The target is the Bet v1-like lipid binding protein from Acrasis kona.

Target sequence: MTESNRQKYELIIDGGYQKLKDLDAEKTDKWTFVCEEGGCTVHQRAVEGSPTYMWRGSAKVKGATVKQWRELLSATSVDVKLRNIFDPDNRGFKLVHEFDGDNFAIAHTKYTANSYFVSDRDFLFVRAVRTHWSDQEGICFIGTSLNEADFADDPIVKNNQPNGVVRAHIDFFGWIVKPSEEGIEIVYYNHAQPGGWIPTAVYNALSKTQALSPLKYKQYLEK

Starting minibinder sequence: SMNSDNYPPGSPEAKRELYRQVVLAMAHTFLKKVIGGKKLSKKKIEKILFKFAEKKKGLLYKFLARFDVNINDEELLKKFLKESLEELTQ

Predicted complex (target, then binder):
Amino acid sequence: MTESNRQKYELIIDGGYQKLKDLDAEKTDKWTFVCEEGGCTVHQRAVEGSPTYMWRGSAKVKGATVKQWRELLSATSVDVKLRNIFDPDNRGFKLVHEFDGDNFAIAHTKYTANSYFVSDRDFLFVRAVRTHWSDQEGICFIGTSLNEADFADDPIVKNNQPNGVVRAHIDFFGWIVKPSEEGIEIVYYNHAQPGGWIPTAVYNALSKTQALSPLKYKQYLEK
Amino acid sequence: SMNSDNYPPGSPEAKRELYRQVVLAMAHTFLKKVIGGKKLSKKKIEKILFKFAEKKKGLLYKFLARFDVNINDEELLKKFLKESLEELTQ
């Protein structure tokens, strides 16, 4: 059943890939500067009809290659200690169905708010790695949560229900990783809905730290 | 709904609004985990809420410090607790 839906999941990824391309080509100042930390610049923007911001994090990583970044992405799927370096609030990650290894898969992941006052969350999402649309040595990493009503008959939904956590929803994430003169440049986008009950400003403060994810890669790879 | 994002990021106003909304989350947690379905007067619930907040104040400040929010104002905390309780029990 999940495998028979492969084409539907691929169309969803196609949409995310196009959205990432459109965001990268956008010539507008809709982005608001938030902070710069260690060479990682964070911006946010309002999204029409959404109570949550979209976040953008960007960094240049000296002496690194796209291949090295791609290998770390794969390693974090199985190596908990390594994953927690880049994603310290992650409390579980699993590729619950692989269409083409970790190049194209459905993932289930759990996050802690690390707070008594905010319930932990999980996500069930389709994700893919693709070649960049114009830089043959660049890659993109895209994902979005399943619309569980559209996939109600898919056993992947039934088999990966939230357990003691709040189901959250990734509207979109996208990574662009390309060669640069001195290494690589990374741009990361994230837009999500927290689910359950949480004040918007609390969620936006928590989601800001996700936009600093490129800094974690920069620090690790420049050692 | 409250527009917490009308302030520049990192401004004192944005930090005060984040403080207010974390206190709202504290009150929501209190109503869910401590009161639950108990039938108590609003005045009694408020009294228990202030006691709960005093007990959990260290966790509140630790969470806020992650975002460079270092407000230590007892009158403001009490004000936001009262406002939060009113909002959640309408």
């Amino acid at each position: 059943m999940t495998e028979s839906n492969r084409q539907k999941y691929e169309l969803i990824i196609d949409g995310g890939y196009q959205k990432l391309k459109d965001l990268d080509a956008e010539k507008t100042d809709k982005w608001t500067f938030v902070c710069e930390e260690g060479g990682c610049t964070v911006h946010q923007r309002a999204v029409e009809g959404s109570p949550t911001y979209m976040w953008r994090g960007s960094a240049k990583v000296k002496g690194a290659t796209v291949k090295q970044w791609r290998e770390l992405l794969s390693a974090t799927s199985v190596d908990v200690k390594l994953r927690n370096i880049f994603d310290p609030d992650n409390r579980g990650f699993k590729l619950v169905h692989e269409f083409d290894g970790d190049n194209f898969a459905i993932a289930h992941t759990k996050y802690t708010a690390n707070s008594y006052f905010v319930s932990d969350r999980d996500f069930l999402f389709v994700r893919a790695v693709r070649t960049h649309w114009s830089d043959q040595e660049g890659i993109c990493f895209i994902g979005t949560s399943l619309n569980e009503a559209d996939f109600a008959d898919d056993p992947i939904v039934k088999n990966n229900q939230p357990n003691g956590v709040v189901r959250a929803h990734i509207d979109f994430f996208g990574w662009i990783v390309k060669p640069s003169e001195e290494g690589i440049e990374i741009v990361y986008y994230n837009h999500a809905q927290p689910g359950g009950w949480i004040p918007t400003a609390v969620y936006n403060a928590l989601s800001k730290t996700q936009a600093l994810s490129p800094l974690k890669y920069k620090q690790y790879l420049e050692k | 709904s409250m527009n917490s994002d009308n302030y520049p990021p990192g401004s004192p106003e944005a930090k005060r609004e984040l403080y207010r909304q974390v206190v709202l989350a504290m009150a929501h947690t209190f109503l869910k985990k401590v009161i639950g379905g108990k039938k108590l007067s609003k005045k009694k619930i408020e009294k228990i809420l202030f006691k709960f907040a005093e007990k959990k104040k260290g966790l509140l400040y630790k969470f806020l410090a992650r975002f460079d929010v270092n407000i230590n104002d007892e009158e403001l905390l009490k004000k936001f607790l009262k406002e939060s309780l009113e909002e959640l029990t309408q």

All structures and changes in binding described here are computed predictions, not measurements.

## Round 1: positions 22 and 59

With isoleucine in place of Val22 and tyrosine in place of Leu59, the binder is predicted to bind the target worse. Position 22 only grazes the target's Val202 either way, and Tyr59 lies against the target's Tyr116 and Phe117 as leucine does. However, the binder's neighbouring Leu60 loses contact with Phe117. The larger tyrosine may disturb this packing, though the effects of the mutations cannot be separated. The starting design remains the template, the best design so far, on which each new variant is built.

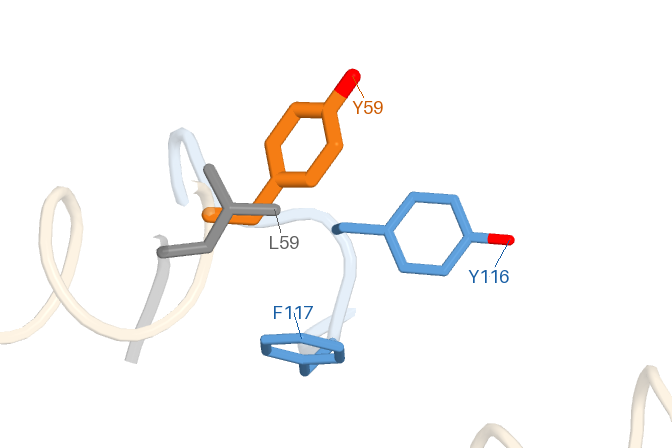
Tyrosine in place of Leu59 beside the target's Tyr116 and Phe117, with the old side chain gray, the new one orange and target residues blue. Here and below, any dashes link polar atoms that lie close in one sampled model; the discussion ignores those that don't recur across predictions.

## Round 2: positions 18 and 63

Next to the template, a variant with phenylalanine in place of Leu18 and tyrosine in place of Phe63 is expected to bind far worse. In the template, Leu18 on helix 1 rests on the target's Ala201, Val202 and Ala205, while Phe63 on helix 2 covers the target's Ser115, Val202 and Leu206. The variant cannot be placed reliably on the target. Extra bulk or a buried hydroxyl could suit this largely nonpolar surface poorly, and neither mutation is kept.

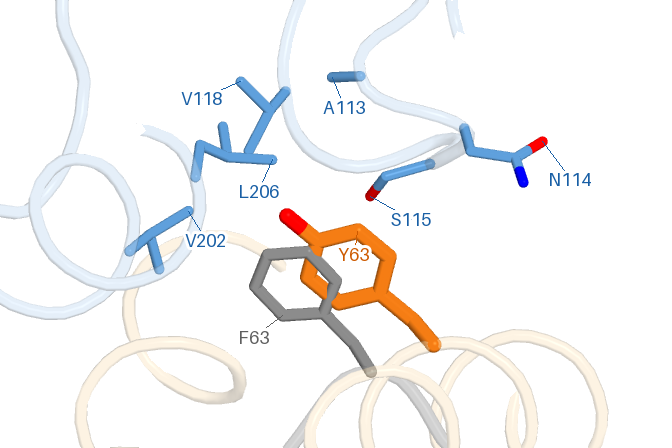
Tyrosine in place of Phe63, with target residues including Ser115, Val202 and Leu206.

## Round 3: position 24

Methionine in place of Leu24 is classed as affinity-reducing in the prediction. On helix 1, leucine touches both Trp197 and Pro199 in a target loop. Methionine holds only Trp197, and the binder's Ala25 also comes away from Pro199. The flexible, unbranched side chain seems to support packing around the proline less well, so leucine stays.

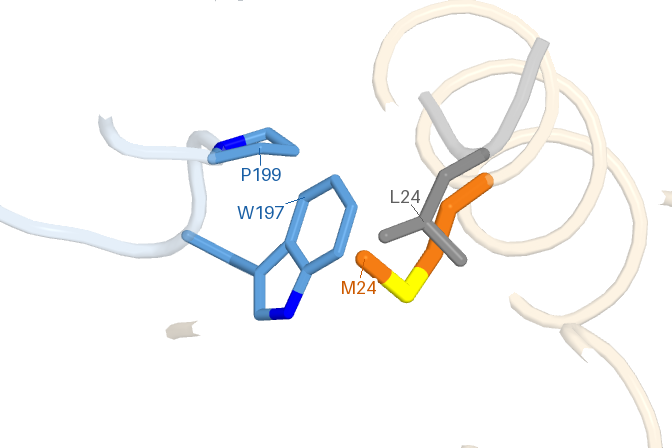
Methionine in place of Leu24, beside the target's Trp197 and Pro199.

## Round 4: position 26

Serine in place of Met26 makes predicted binding far weaker. Methionine reaches from helix 1 to the target's Phe117, whereas the serine variant has no dependable bound structure. A short, polar side chain probably cannot supply the nonpolar surface that this ring needs. The template keeps methionine.

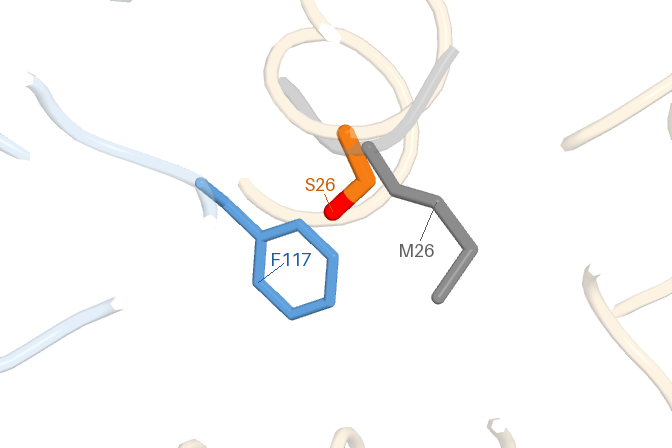
Serine in place of Met26 near the target's Phe117, with the variant laid onto the template's pose.

## Round 5: position 29

According to the structural model, valine in place of Thr29 leaves binding essentially unaffected. This helix 1 threonine sits against the target's Tyr116 and Phe117 and hydrogen-bonds to the Phe117 backbone. Valine, similar in shape but lacking the hydroxyl, keeps the packing and loses the bond. Shape therefore appears to matter more than the bond here. With nothing gained, threonine stays.

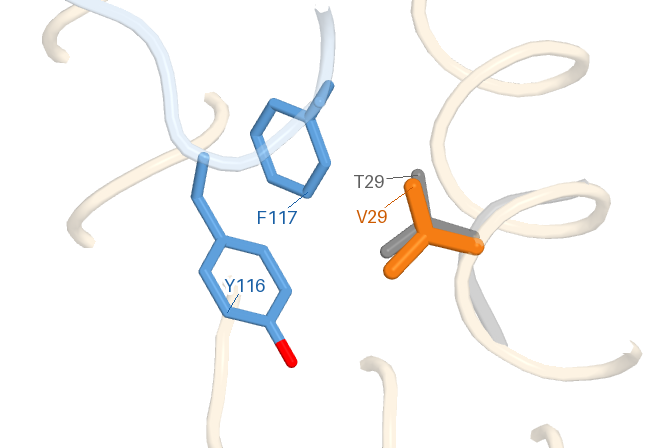
Valine in place of Thr29, beside the target's Tyr116 and Phe117.

## Round 6: position 56

With tyrosine in place of Lys56, predicted binding improves. Lysine on helix 2 lies against the target's Tyr116 and Phe117, yet the new tyrosine only brushes them, so the contacts do not explain the gain. Tyr56 enters the template.

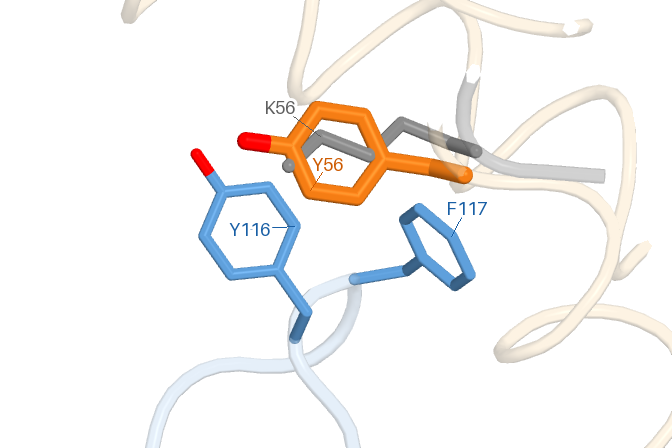
Tyrosine in place of Lys56, with the target's Tyr116 and Phe117.

## Round 7: position 25

The variant with leucine in place of Ala25 is predicted to bind the target better. In the current template, this helix 1 alanine touches the target's Trp197 and Pro199. Leucine keeps both and also reaches the target's Phe117, plausibly filling a nonpolar space between the two target loops. Elsewhere, the binder's Arg66 gains a hydrogen bond to the backbone of the target's Asn114. Leu25 is carried forward.

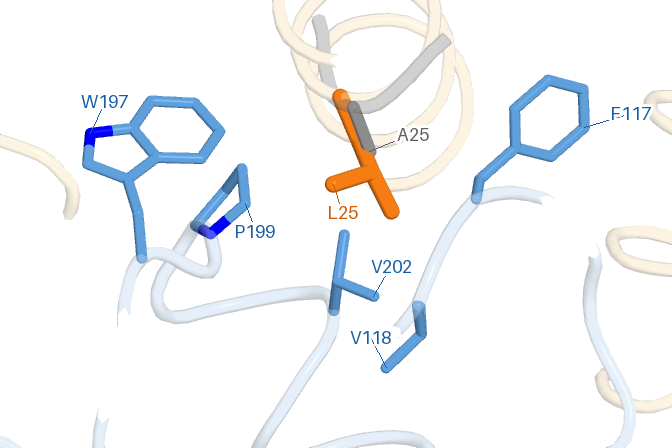
Leucine in place of Ala25, among target residues including Phe117, Trp197 and Pro199.

## Round 8: position 88

Compared with the template, a binder with methionine in place of Leu88 is expected to bind worse. Leucine on helix 3 leans on the target's Trp197, but methionine finds no lasting contact with the target. The binder's Tyr56 and Leu59 also lose touch with the target's Tyr116, which suggests that Leu88 helps seat the helical bundle as a whole. Leucine is retained.

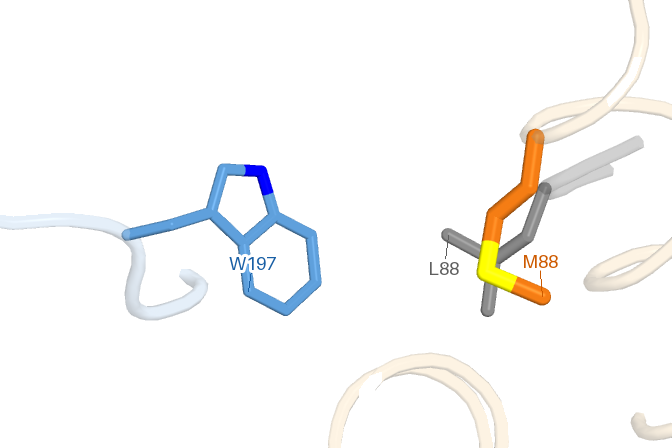
Methionine in place of Leu88, with the target's Trp197.

## Round 9: position 66

Isoleucine in place of Arg66 is computed to be an affinity-reducing mutation. From helix 2, arginine hydrogen-bonds to the target's backbone at Ala113 and Asn114. Isoleucine's shorter, nonpolar side chain cannot form such bonds and makes no stable contact. A new hydrogen bond from the binder's Lys33 to the backbone of the target's Tyr116 apparently fails to compensate, and arginine stays.

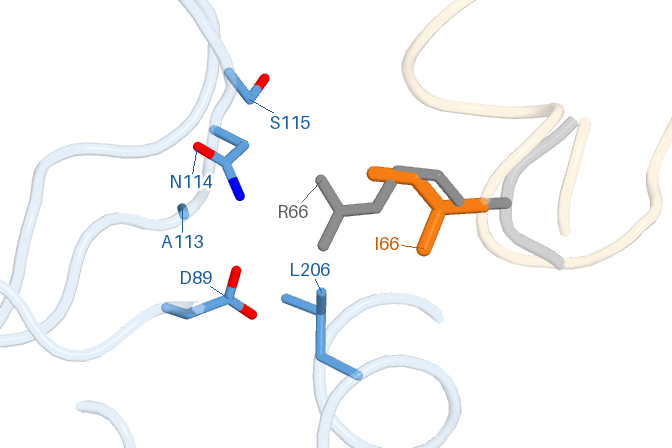
Isoleucine in place of Arg66, with target residues including Asp89, Ala113 and Asn114.

## Round 10: positions 22 and 56

Alanine in place of Val22, together with lysine in place of Tyr56, makes predicted binding stronger. The contacts offer little explanation: position 22 still just skims the target's Val202, and position 56 meets the target's Tyr116 with either side chain.

The lysine reverses the mutation favored in round 6. That hints at a benefit from the smaller residue at 22, but Leu25 has arrived in between and Ala22 is not tested alone, so the credit stays unassigned. Both mutations pass into the template.

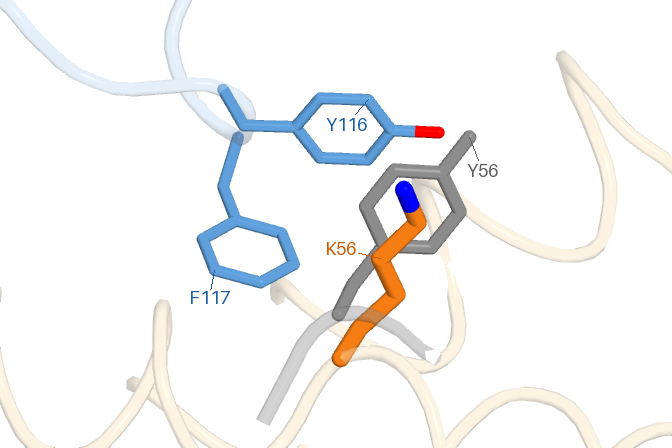
Lysine in place of Tyr56, with the target's Tyr116 and Phe117.

## Round 11: position 24

In the structural model, valine in place of Leu24 leaves binding about the same. Leucine now contacts only the target's Trp197, and the smaller valine does so too. With the binder's Leu25 covering the target's Pro199, a modest nonpolar side chain may suffice at 24. The template is unchanged.

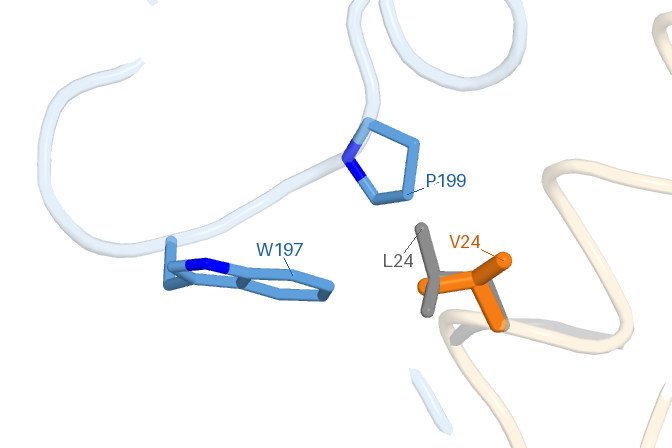
Valine in place of Leu24, with the target's Trp197 and Pro199.

## Round 12: position 52

With leucine in place of Phe52, predicted binding weakens sharply. The phenylalanine on helix 2 meets the target's Tyr116, and the leucine variant yields no trustworthy arrangement of the complex. Since leucine is also hydrophobic, the size or flat face of the ring probably matters, whether for this contact or for the binder's own fold. Phe52 stays.

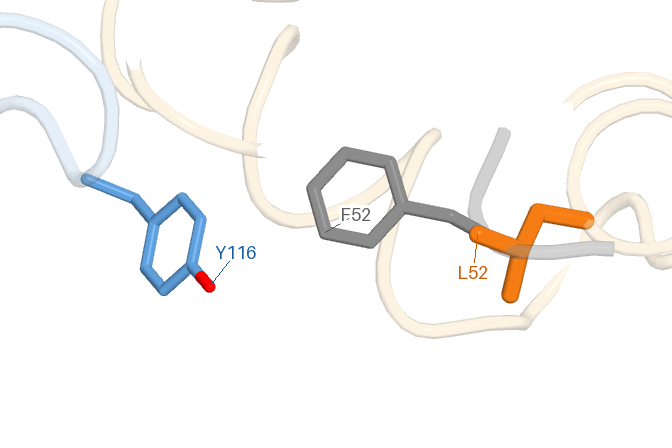
Leucine in place of Phe52 near the target's Tyr116, with the variant laid onto the template's pose.

## Round 13: positions 5 and 24

The variant with asparagine in place of Asp5 and methionine in place of Leu24 is predicted to bind about as well as the template. In the binder's opening loop, Asp5 packs against the target's Tyr53 and hydrogen-bonds to it through its own backbone. Asparagine also hydrogen-bonds to Tyr53, without the packing.

Met24 keeps leucine's contact with the target's Trp197. Unlike in round 3, position 24 has no Pro199 contact to lose, which may explain the tolerance, although Asn5 could be masking a cost. Neither mutation is adopted.

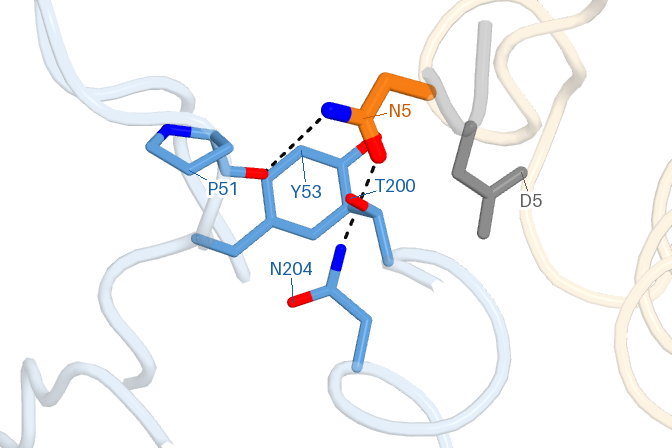
Asparagine in place of Asp5, with target residues including Pro51 and Tyr53.

## Round 14: position 52

Set beside the template, a variant with tryptophan in place of Phe52 is expected to bind about equally well. Either ring rests against the target's Tyr116. Taken with the leucine result, this suggests that the position needs an aromatic side chain but gains nothing from a bigger one. Phenylalanine is kept.

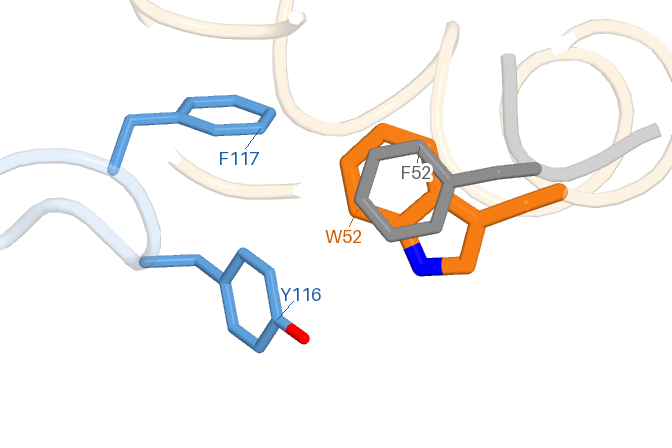
Tryptophan in place of Phe52, with the target's Tyr116 and Phe117.

## Round 15: positions 60 and 63

The pairing of isoleucine in place of Leu60 and isoleucine in place of Phe63 is predicted to be strongly affinity-reducing. Position 60 still touches the target's Phe117, but Ile63 gives up the target's Val202 and Leu206 and scarcely reaches Ser115. The binder's Arg66 loses its hydrogen bonds to the target backbone, and its Leu88 leaves Trp197, though its Lys56 picks up Phe117. Loss of the ring at 63 is a plausible cause, but is not isolated here. Both mutations are dropped.

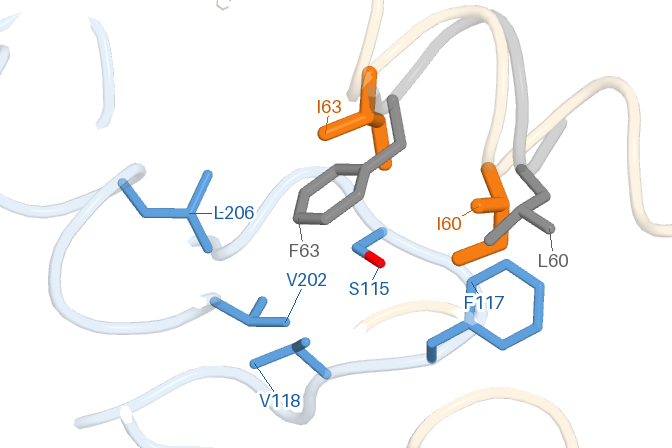
Isoleucine in place of both Phe63 and Leu60, with target residues including Ser115, Phe117, Val202 and Leu206.

## Round 16: positions 25 and 29

Tyrosine in place of Leu25, combined with valine in place of Thr29, makes modelled binding much weaker. Tyr25 keeps leucine's partners, adds the target's Val118 and Ile198, and hydrogen-bonds to the backbone of the target's Phe117. Val29 still touches Phe117 but lacks threonine's hydrogen bond and its contact with the target's Tyr116.

Elsewhere, the binder's Phe63 gains Val118, while its Pro9 loses the target's Thr32 and its Arg66 loses the bond to Asn114. Val29 alone is neutral on the starting design, so crowding by tyrosine is the likelier explanation. Added contacts need not mean a better fit, and the template stands.

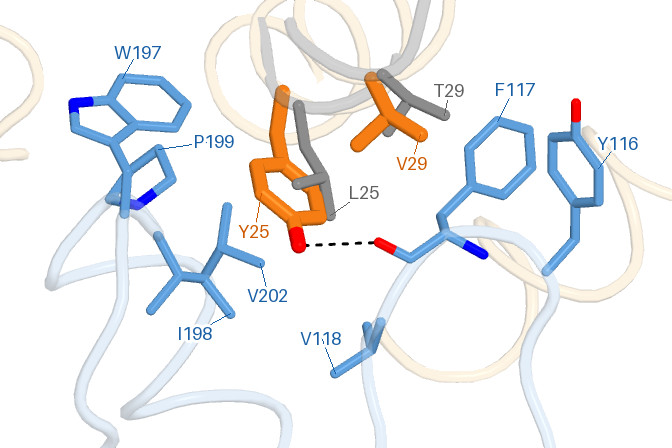
Tyrosine in place of Leu25 and valine in place of Thr29, with target residues including Tyr116, Phe117, Trp197 and Pro199.

## Round 17: position 5

According to the model, arginine in place of Asp5 has little effect on binding. Arginine keeps the packing against the target's Tyr53, adds the target's Pro51, and trades the hydrogen bond with Tyr53 for bonds to the target backbone at Ser50 and Pro51. Tolerance of a reversed charge suggests that this loop position is undemanding. Asp5 remains.

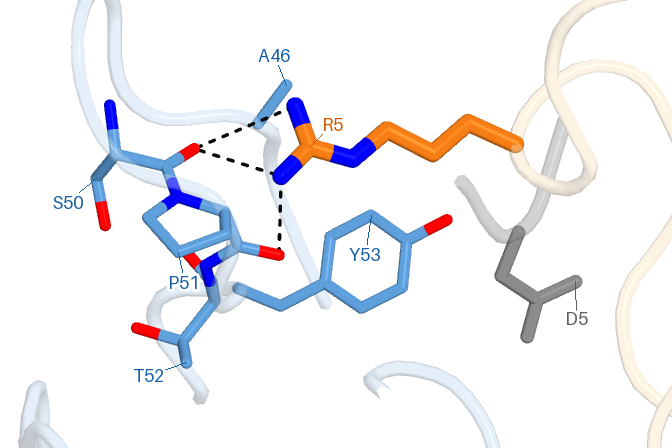
Arginine in place of Asp5, with target residues including Ser50, Pro51 and Tyr53.

## Round 18: positions 25 and 60

With tyrosine in place of both Leu25 and Leu60, predicted binding weakens greatly. Tyr60 stays on the target's Phe117, while Tyr25 loses that ring, keeps the target's Trp197 and Pro199, and adds Val118 and Ile198.

The whole binder shifts. Its Phe52, Phe63 and Arg66 find new packing, but its Pro9 leaves the target's Thr32 and Val34, and its Gln21 loses a hydrogen bond to the backbone of the target's Thr200. As in round 16, tyrosine may be too large for position 25, though neither round tests it alone. The variant is set aside.

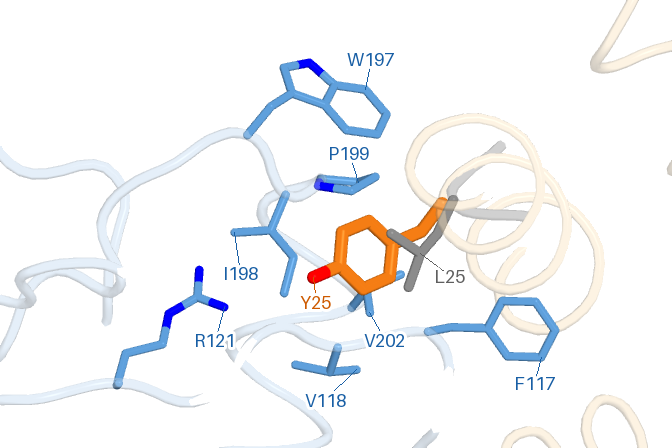
Tyrosine in place of Leu25, with target residues including Phe117, Val118, Trp197, Ile198 and Pro199.

## The final design

The best design overall is the template from round 10, which carries alanine in place of Val22 and leucine in place of Ala25, with position 56 back at its original lysine. It is predicted to bind far better than the starting design, and its interface is modelled with confidence.

Final sequence: SMNSDNYPPGSPEAKRELYRQAVLLMAHTFLKKVIGGKKLSKKKIEKILFKFAEKKKGLLYKFLARFDVNINDEELLKKFLKESLEELTQ

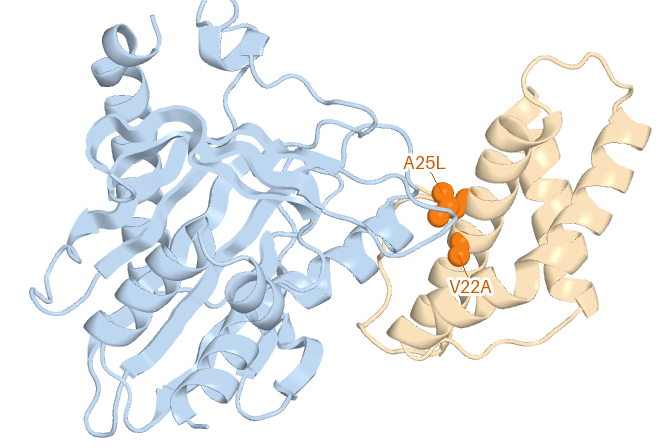
The whole final complex, with the target pale blue, the binder pale orange and the side chains that differ from the start as orange spheres.

## What this target wants from a binder

The predictions favor well-fitted nonpolar packing around the target's Tyr116 and Phe117, its Trp197 and Pro199, and its helix from Ala201 to Leu206. On the binder, leucine at 25 links the first two patches. Met26 and an aromatic ring at 52 serve Phe117 and Tyr116 respectively, alongside Leu59, Leu60 and threonine or valine at 29. The binder's Leu88, His28 and a nonpolar residue at 24 meet Trp197, while its Leu18, Phe63 and Phe67 cover the target helix. A small residue at 22 may also help.

Among polar contacts, the predictions favor keeping the binder's Arg66 bonded to the target backbone. Its Gln21 and Lys33 make similar bonds but are untested, and its position 5 accepts either charge.

The mutations to avoid, by these predictions, are serine at 26, leucine at 52, isoleucine at 66 and methionine at 88, as well as methionine at 24 while position 25 is alanine. Paired mutations also warn against replacing Phe63 or enlarging the leucines at 18, 25, 59 and 60 into aromatic residues.